Q: One glutamine stands out on this target, a rhodanese domain-containing protein from Coccinellidae, because the starting minibinder surrounds it with side chains. How do the two proteins meet?

Target: MLSASFNRLVRLQNRVMSTLVSTFQDVRSAKSKNILVIDVREPQELQETGQIEGSVNIPVDVLEQVFSNFSTEKFKSVYGENKPDFDTPMIVSCRSGKRSLLSQDILKKLGYKNVSNYSGGWLDWEKNINQN

Starting binder: MERSREAKLERLRKSPVIKHFMYKHLAAPEPDFEEFEKDLREVAREELERLAEKEGASPELGKEFRELIMREYRELVEKFQ

A model of the two together, with the target as the first chain:
Amino acid sequence: MLSASFNRLVRLQNRVMSTLVSTFQDVRSAKSKNILVIDVREPQELQETGQIEGSVNIPVDVLEQVFSNFSTEKFKSVYGENKPDFDTPMIVSCRSGKRSLLSQDILKKLGYKNVSNYSGGWLDWEKNINQN
Amino acid sequence: MERSREAKLERLRKSPVIKHFMYKHLAAPEPDFEEFEKDLREVAREELERLAEKEGASPELGKEFRELIMREYRELVEKFQ
């Protein structure tokens, strides 16, 4: 029978795993791994800073509607990328992590099981691409 | 001249602001072409001013841009209902 200490460890691991976090390297390699990166910032922010190469822009305020209402064909036509299945990994990103954390929760509530948050966001991306 | 105009229209069409505006309306449960056209007037004017600077304020270019976006939106709605 499992010990009380083991059960606590399992619960702690489940909490950490339920909040999936991506790093700069995960995002940098996402395109080659066919992992969709969603930039949930407002389009004006992308105009001002640029965007992560290969990402699609789906602002937070339309995210639920797009993922609920777009067929796979419509999503592909509109965004140029395959709509993820409920089990397909995807990464959400914003400026600094707050909106992408909210976006992660929205998508999880729709049934998407593998939504990762690039918590460093555009700020981390910009810092890393300028140093590398 | 026509090639320069076409290049300006293509740059405006690819704008993240214009794309999001279209896709937001496309995500609505039912299309509303009158609401889309009404809202497009302001969005298109603002984006023209931002990307084309002084020359983007031309009434003729503005009308042509709005007509292009209206056509694209209607085509997307028709394709996917």

A: That glutamine is target Q47, contacted by binder S15, P16, V17, E47 and R50. The binder's second helix runs past target P43, P59 and V62 toward F70, V78 and Y79, while its fourth lays F80 against target E73, K74 and S77. These structures, and every verdict of stronger, weaker or unchanged binding, are computed rather than measured. A mutant replaces the parent sequence only by scoring above it.

Q: What does P16I/L76F do?

A: It comes out behind in the prediction. Isoleucine adds contacts with target L46 and N57, and phenylalanine reaches V78, but binder L26 stops packing against target F70 and K74. That loss may outweigh the gains.

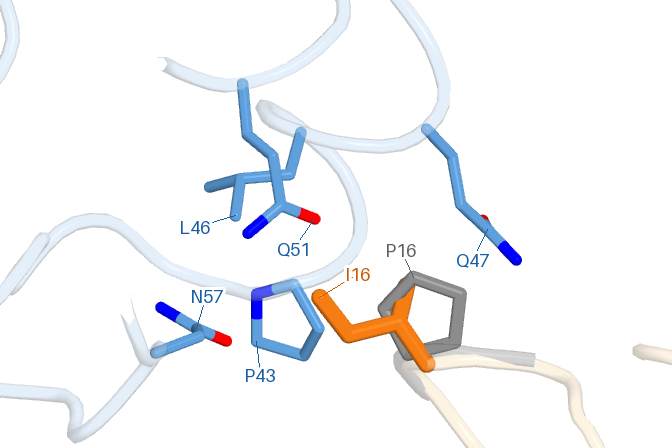
P16I beside target P43, L46, Q47 and N57, with the old side chain gray, the new one orange and target residues blue. Dashes in these pictures mark polar contacts in a single prediction; the text counts only contacts that most of the models share.

Q: And K24Y/L26Y?

A: It scores far below the parent sequence, with no reliable placement on the target. Tyrosine cannot keep the lysine's salt bridge to target D61, and a ring replacing the leucine may crowd target F70 and K74.

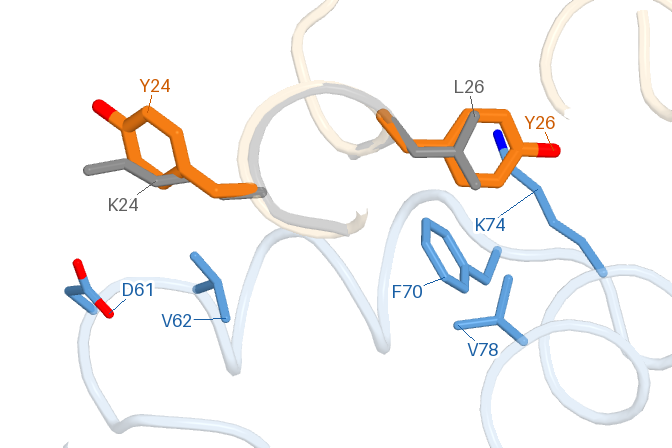
K24Y/L26Y laid onto the parent's pose, near target D61, V62, F70 and K74.

Q: How does L26M/R50Q fare?

A: This mutant falls behind. Methionine trades target F70 for V78, and binder A27 loses its backbone hydrogen bond to target N69. On the third helix, the shorter glutamine gives up arginine's hydrogen bond to target Q47.

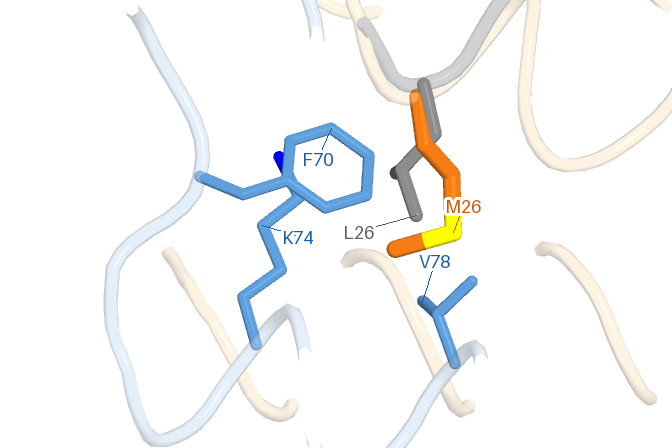
L26M among target F70, K74 and V78.

Q: What about V17W/L26W/E47Q?

A: It lands far behind, and its bound arrangement is uncertain. The parent's valine fits against target P43, Q44 and Q47, and its leucine against F70 and K74. Tryptophan may be too large for either spot.

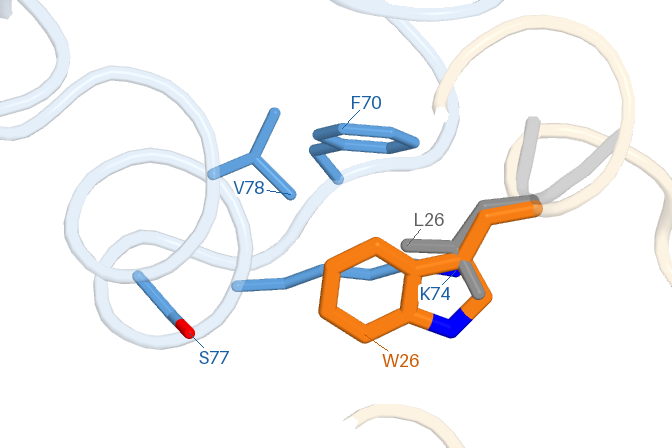
L26W near target F70, K74, S77 and V78.

Q: What happens with P16K/F80M?

A: The prediction puts it far behind, without settling on a complex. Lysine brings charge where proline rests on target P43 and Q47, and methionine removes the ring lying along target K74. Either could be responsible.

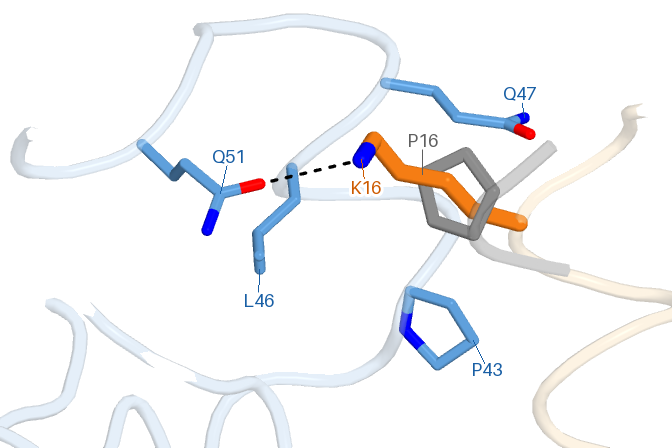
P16K beside target P43, L46 and Q47.

Q: And Y23M/R50K?

A: It scores below the parent sequence. Methionine spreads over target V62, V66, F70 and V78, but cannot donate tyrosine's hydrogen bond to the V78 backbone. Lysine still bonds to target Q47, while the links to target D61 and N69 disappear. Extra nonpolar contact apparently fails to repay these polar losses.

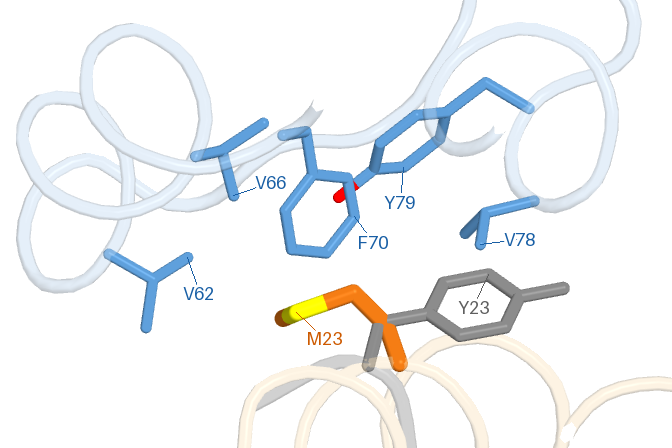
Y23M among target V62, V66, F70, V78 and Y79.

Q: Where does L26I/L76Y rank?

A: Far below, with no dependable pose. Isoleucine branches close to the backbone and may fit target F70 and K74 poorly, while tyrosine adds bulk where binder L76 only grazes target S77.

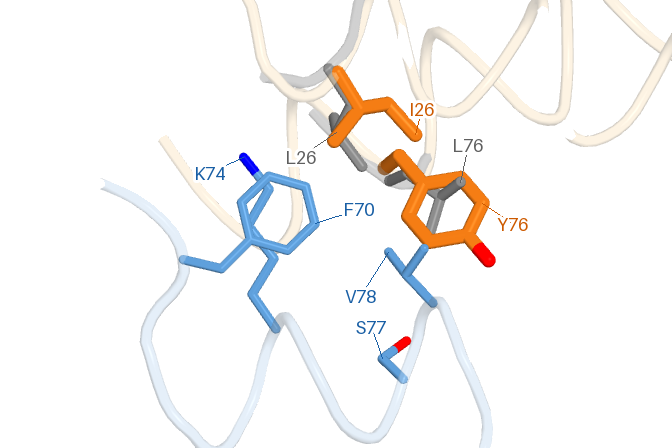
L26I/L76Y near target F70, K74, S77 and V78.

Q: What does M22K/K24R/E47Q give?

A: It comes out ahead, so all three substitutions carry forward. Binder position 22 makes no lasting contact either way, and binder Q47 keeps the hydrogen bond to target Q47. Arginine stays on target V62 but lacks the D61 salt bridge, and other contacts vanish too, so the contacts do not explain the gain.

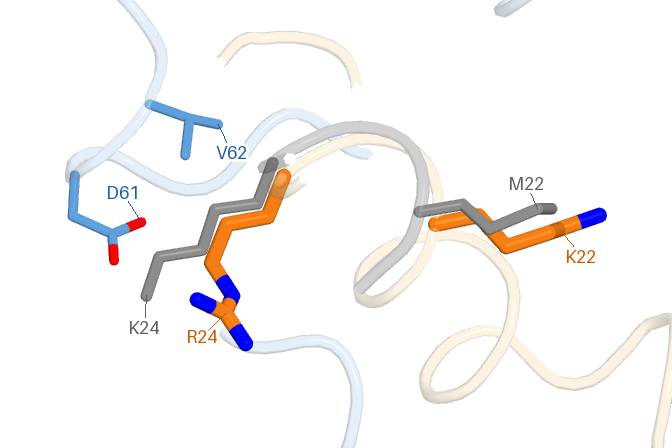
K24R and M22K, with target D61 and V62.

Q: From that parent, what about R24W/Q47I/Q81D?

A: It falls far behind and cannot be placed with confidence. Tryptophan removes a positive charge near target D61, and isoleucine's side chain cannot hydrogen-bond to target Q47. Binder Q81, at the tail, has no stable contact to lose.

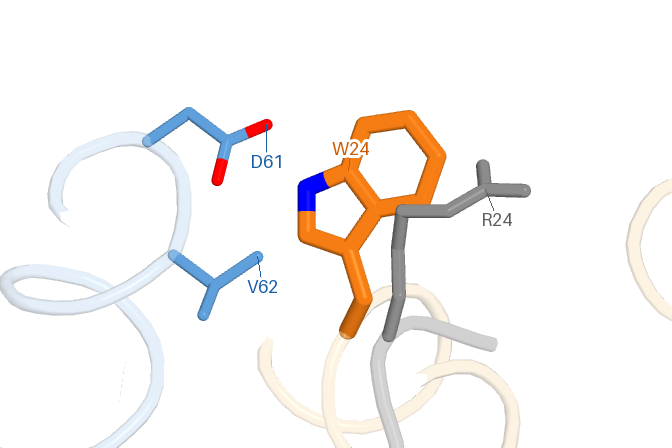
R24W laid onto the parent's pose, beside target D61 and V62.

Q: And E46K/R50K/K63R?

A: This one scores below the parent sequence. Binder R50 lies against target Q47 and forms a salt bridge with E48, whereas lysine bonds to target Q44 instead. The other substitutions sit off the interface, making arginine's loss the likeliest cause, though it is not isolated.

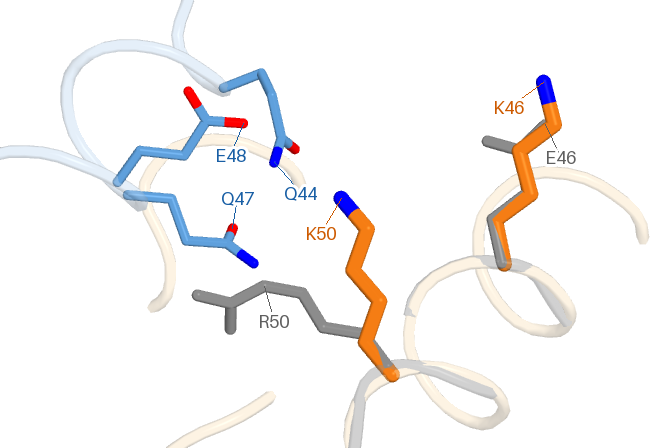
R50K and E46K, with target Q44, Q47 and E48.

Q: What comes of L26R/F80K?

A: It scores far below, and the prediction finds no convincing way to seat it. In the parent, binder L26 and F80 both lie against target K74. Swapping these nonpolar side chains for positive ones probably sacrifices that packing and repels the target's lysine.

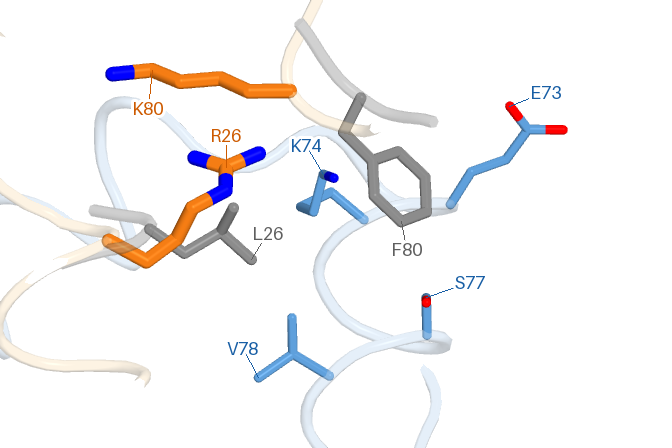
L26R/F80K near target E73, K74, S77 and V78.

Q: How does A27E/R50Y do?

A: It comes out far behind. Alanine nestles against target F70, which the charged glutamate only brushes. Tyrosine bonds to the backbone of target Q47 but forfeits the E48 salt bridge, and binder Y23 loses its hydrogen bond to target V78.

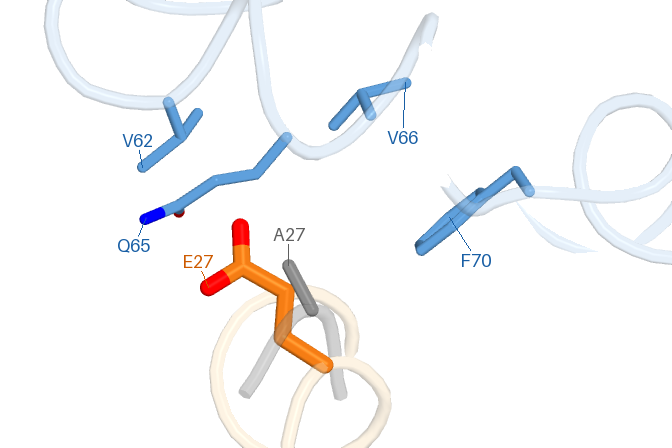
A27E near target V62, Q65, V66 and F70.

Q: What of S15M/H20L/Y23I?

A: The mutant scores far below its parent. Methionine, like serine, hardly meets target Q47, and leucine loses histidine's contact with V62. Isoleucine still covers target V78 and Y79 but lacks the backbone hydrogen bond, again suggesting that binder position 23 needs a donor.

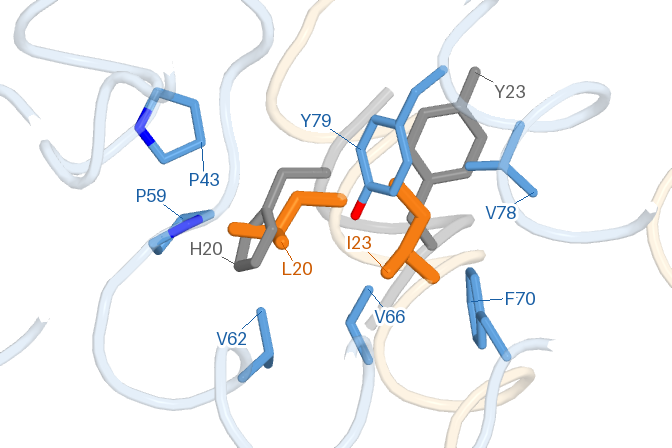
H20L and Y23I, with target P43, P59, V62, V78 and Y79.

Q: And R24N/A27V/F80L?

A: It ends up far behind. Valine keeps target F70 and adds Q65, but asparagine scarcely reaches V62, and leucine holds only K74 of the target surface that phenylalanine covers. Shrinking those two side chains plausibly costs too much packing.

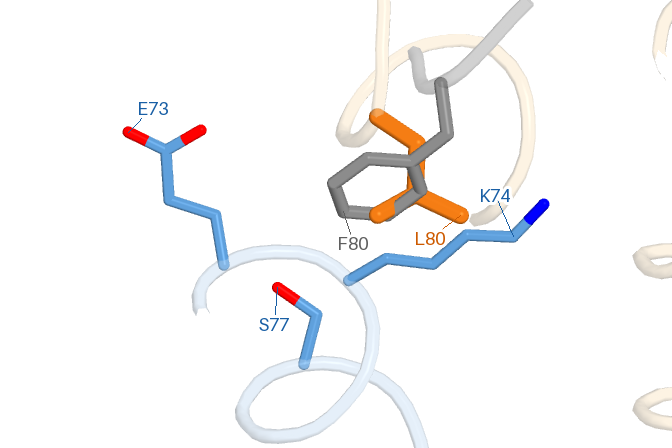
F80L against target E73, K74 and S77.

Q: What does V17Y/R24V do?

A: It scores far below, and no trustworthy complex emerges. Tyrosine may overfill the space beside target P43 and Q44, while valine, a poor helix former, lacks arginine's reach toward target V62.

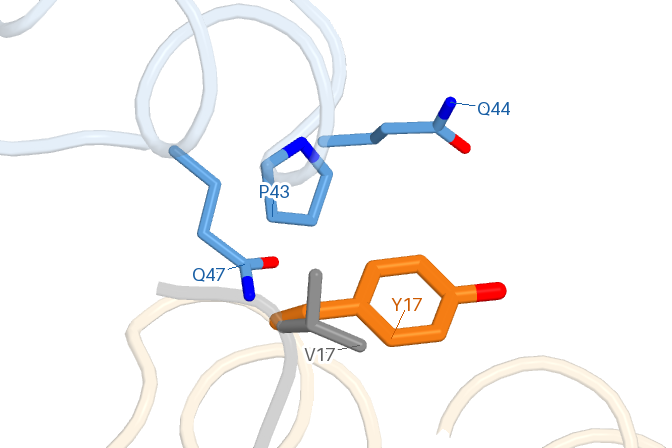
V17Y beside target P43, Q44 and Q47.

Q: How about H20T/E35A?

A: The prediction puts it ahead, making it the parent sequence. Threonine keeps the packing on target P43 and P59 and adds a hydrogen bond to N57. Binder R24 now lies on target P59 and forms salt bridges with E42 and D61, perhaps because its smaller neighbor leaves room. Binder position 35 stays off the interface, though E35A could contribute indirectly.

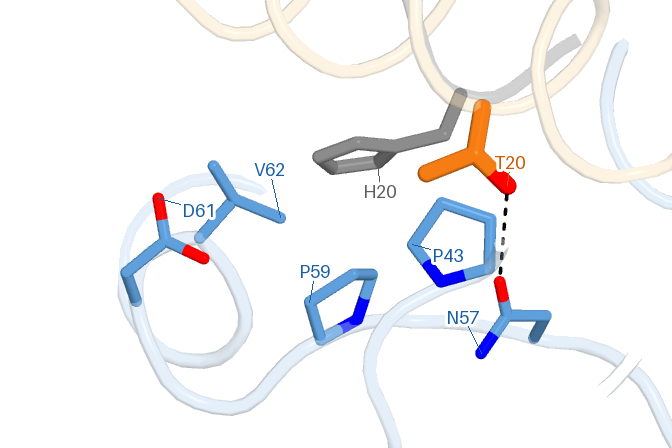
H20T among target P43, N57, P59, D61 and V62.

Q: And R11L/Y23H?

A: It scores above its parent, and both substitutions are kept. Histidine preserves tyrosine's packing on target V78 and Y79 and its bond to the V78 backbone. Binder L26 exchanges its packing for a backbone hydrogen bond to target K74. Position 11, on the binder's first helix, has no consistent contact, and the source of the gain is unclear.

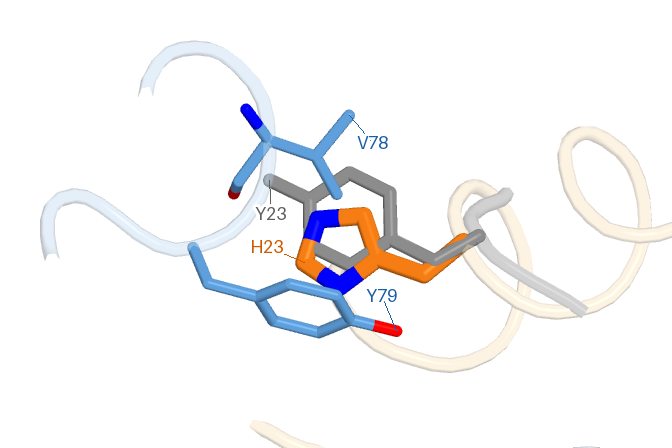
Y23H against target V78 and Y79.

Q: What happens with L76F/K79L?

A: It comes out behind. On the binder's fourth helix, phenylalanine gains packing on target S77 and V78, while leucine drops lysine's faint contact with E73 and S77. That hardly explains the result, although both mutants containing L76F trail their parents.

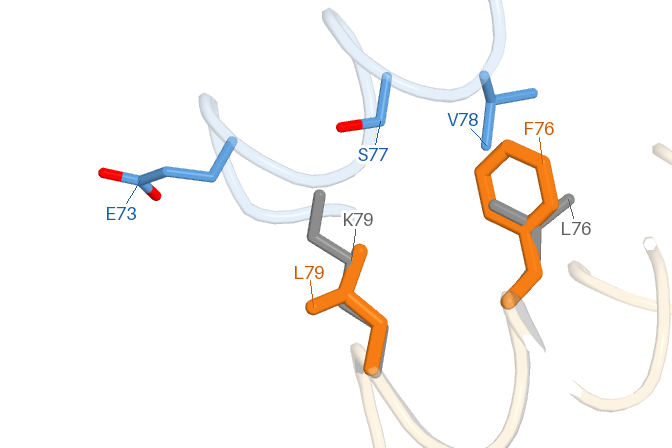
L76F/K79L near target E73, S77 and V78.

Q: And P16W/V17P/T20L?

A: It scores far below the parent sequence, and the binder shifts. Tryptophan takes over target P43, Q44 and Q47, proline loses valine's contacts, and leucine cannot bond to target N57. Binder H23 leaves target V78 for P59.

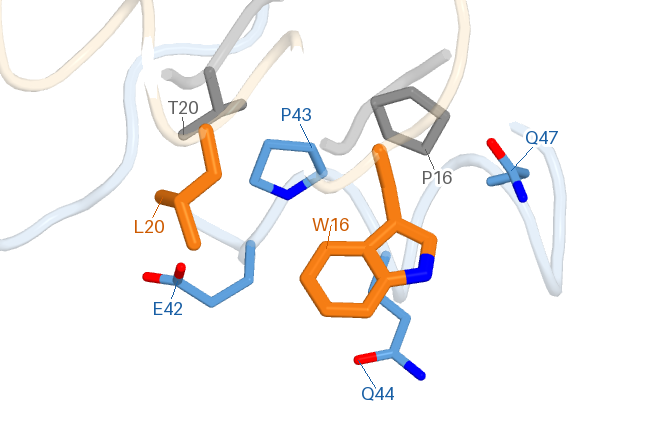
P16W and T20L, with the parent laid onto the new pose, near target E42, P43, Q44 and Q47.

Q: Which design is best overall?

A: The one carrying R11L/H20T/M22K/Y23H/K24R/E35A/E47Q, which scores far above the start and has a confidently predicted interface.

Final binder: MERSREAKLELLRKSPVIKTFKHRHLAAPEPDFEAFEKDLREVAREQLERLAEKEGASPELGKEFRELIMREYRELVEKFQ

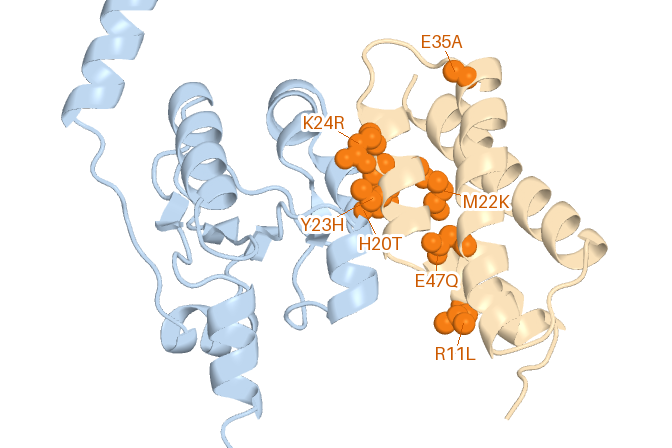
The final complex, with the target pale blue, the binder pale orange and side chains that differ from the start as orange spheres.

Q: What does this target want from a binder?

A: Along the binder's second helix, the predictions favor compact P16 and V17 around target Q47, and a small polar T20 bonding to target N57. They favor a ring at binder position 23 that donates a hydrogen bond to the target's V78 backbone, a long, positive R24 between target E42 and D61, leucine at 26 beside target K74, and a small A27 against target F70. From the other helices, binder Q47 and R50 hold target Q47, and aromatic F80 covers target E73, K74 and S77.

They disfavor large aromatics at binder positions 16, 17, 24, 26 and 76, purely nonpolar side chains at 20 and 23, and replacing L26, R50 or F80. Because every mutant combines substitutions, each preference is an inference, but together they favor close fit and well-placed polar bonds over added bulk.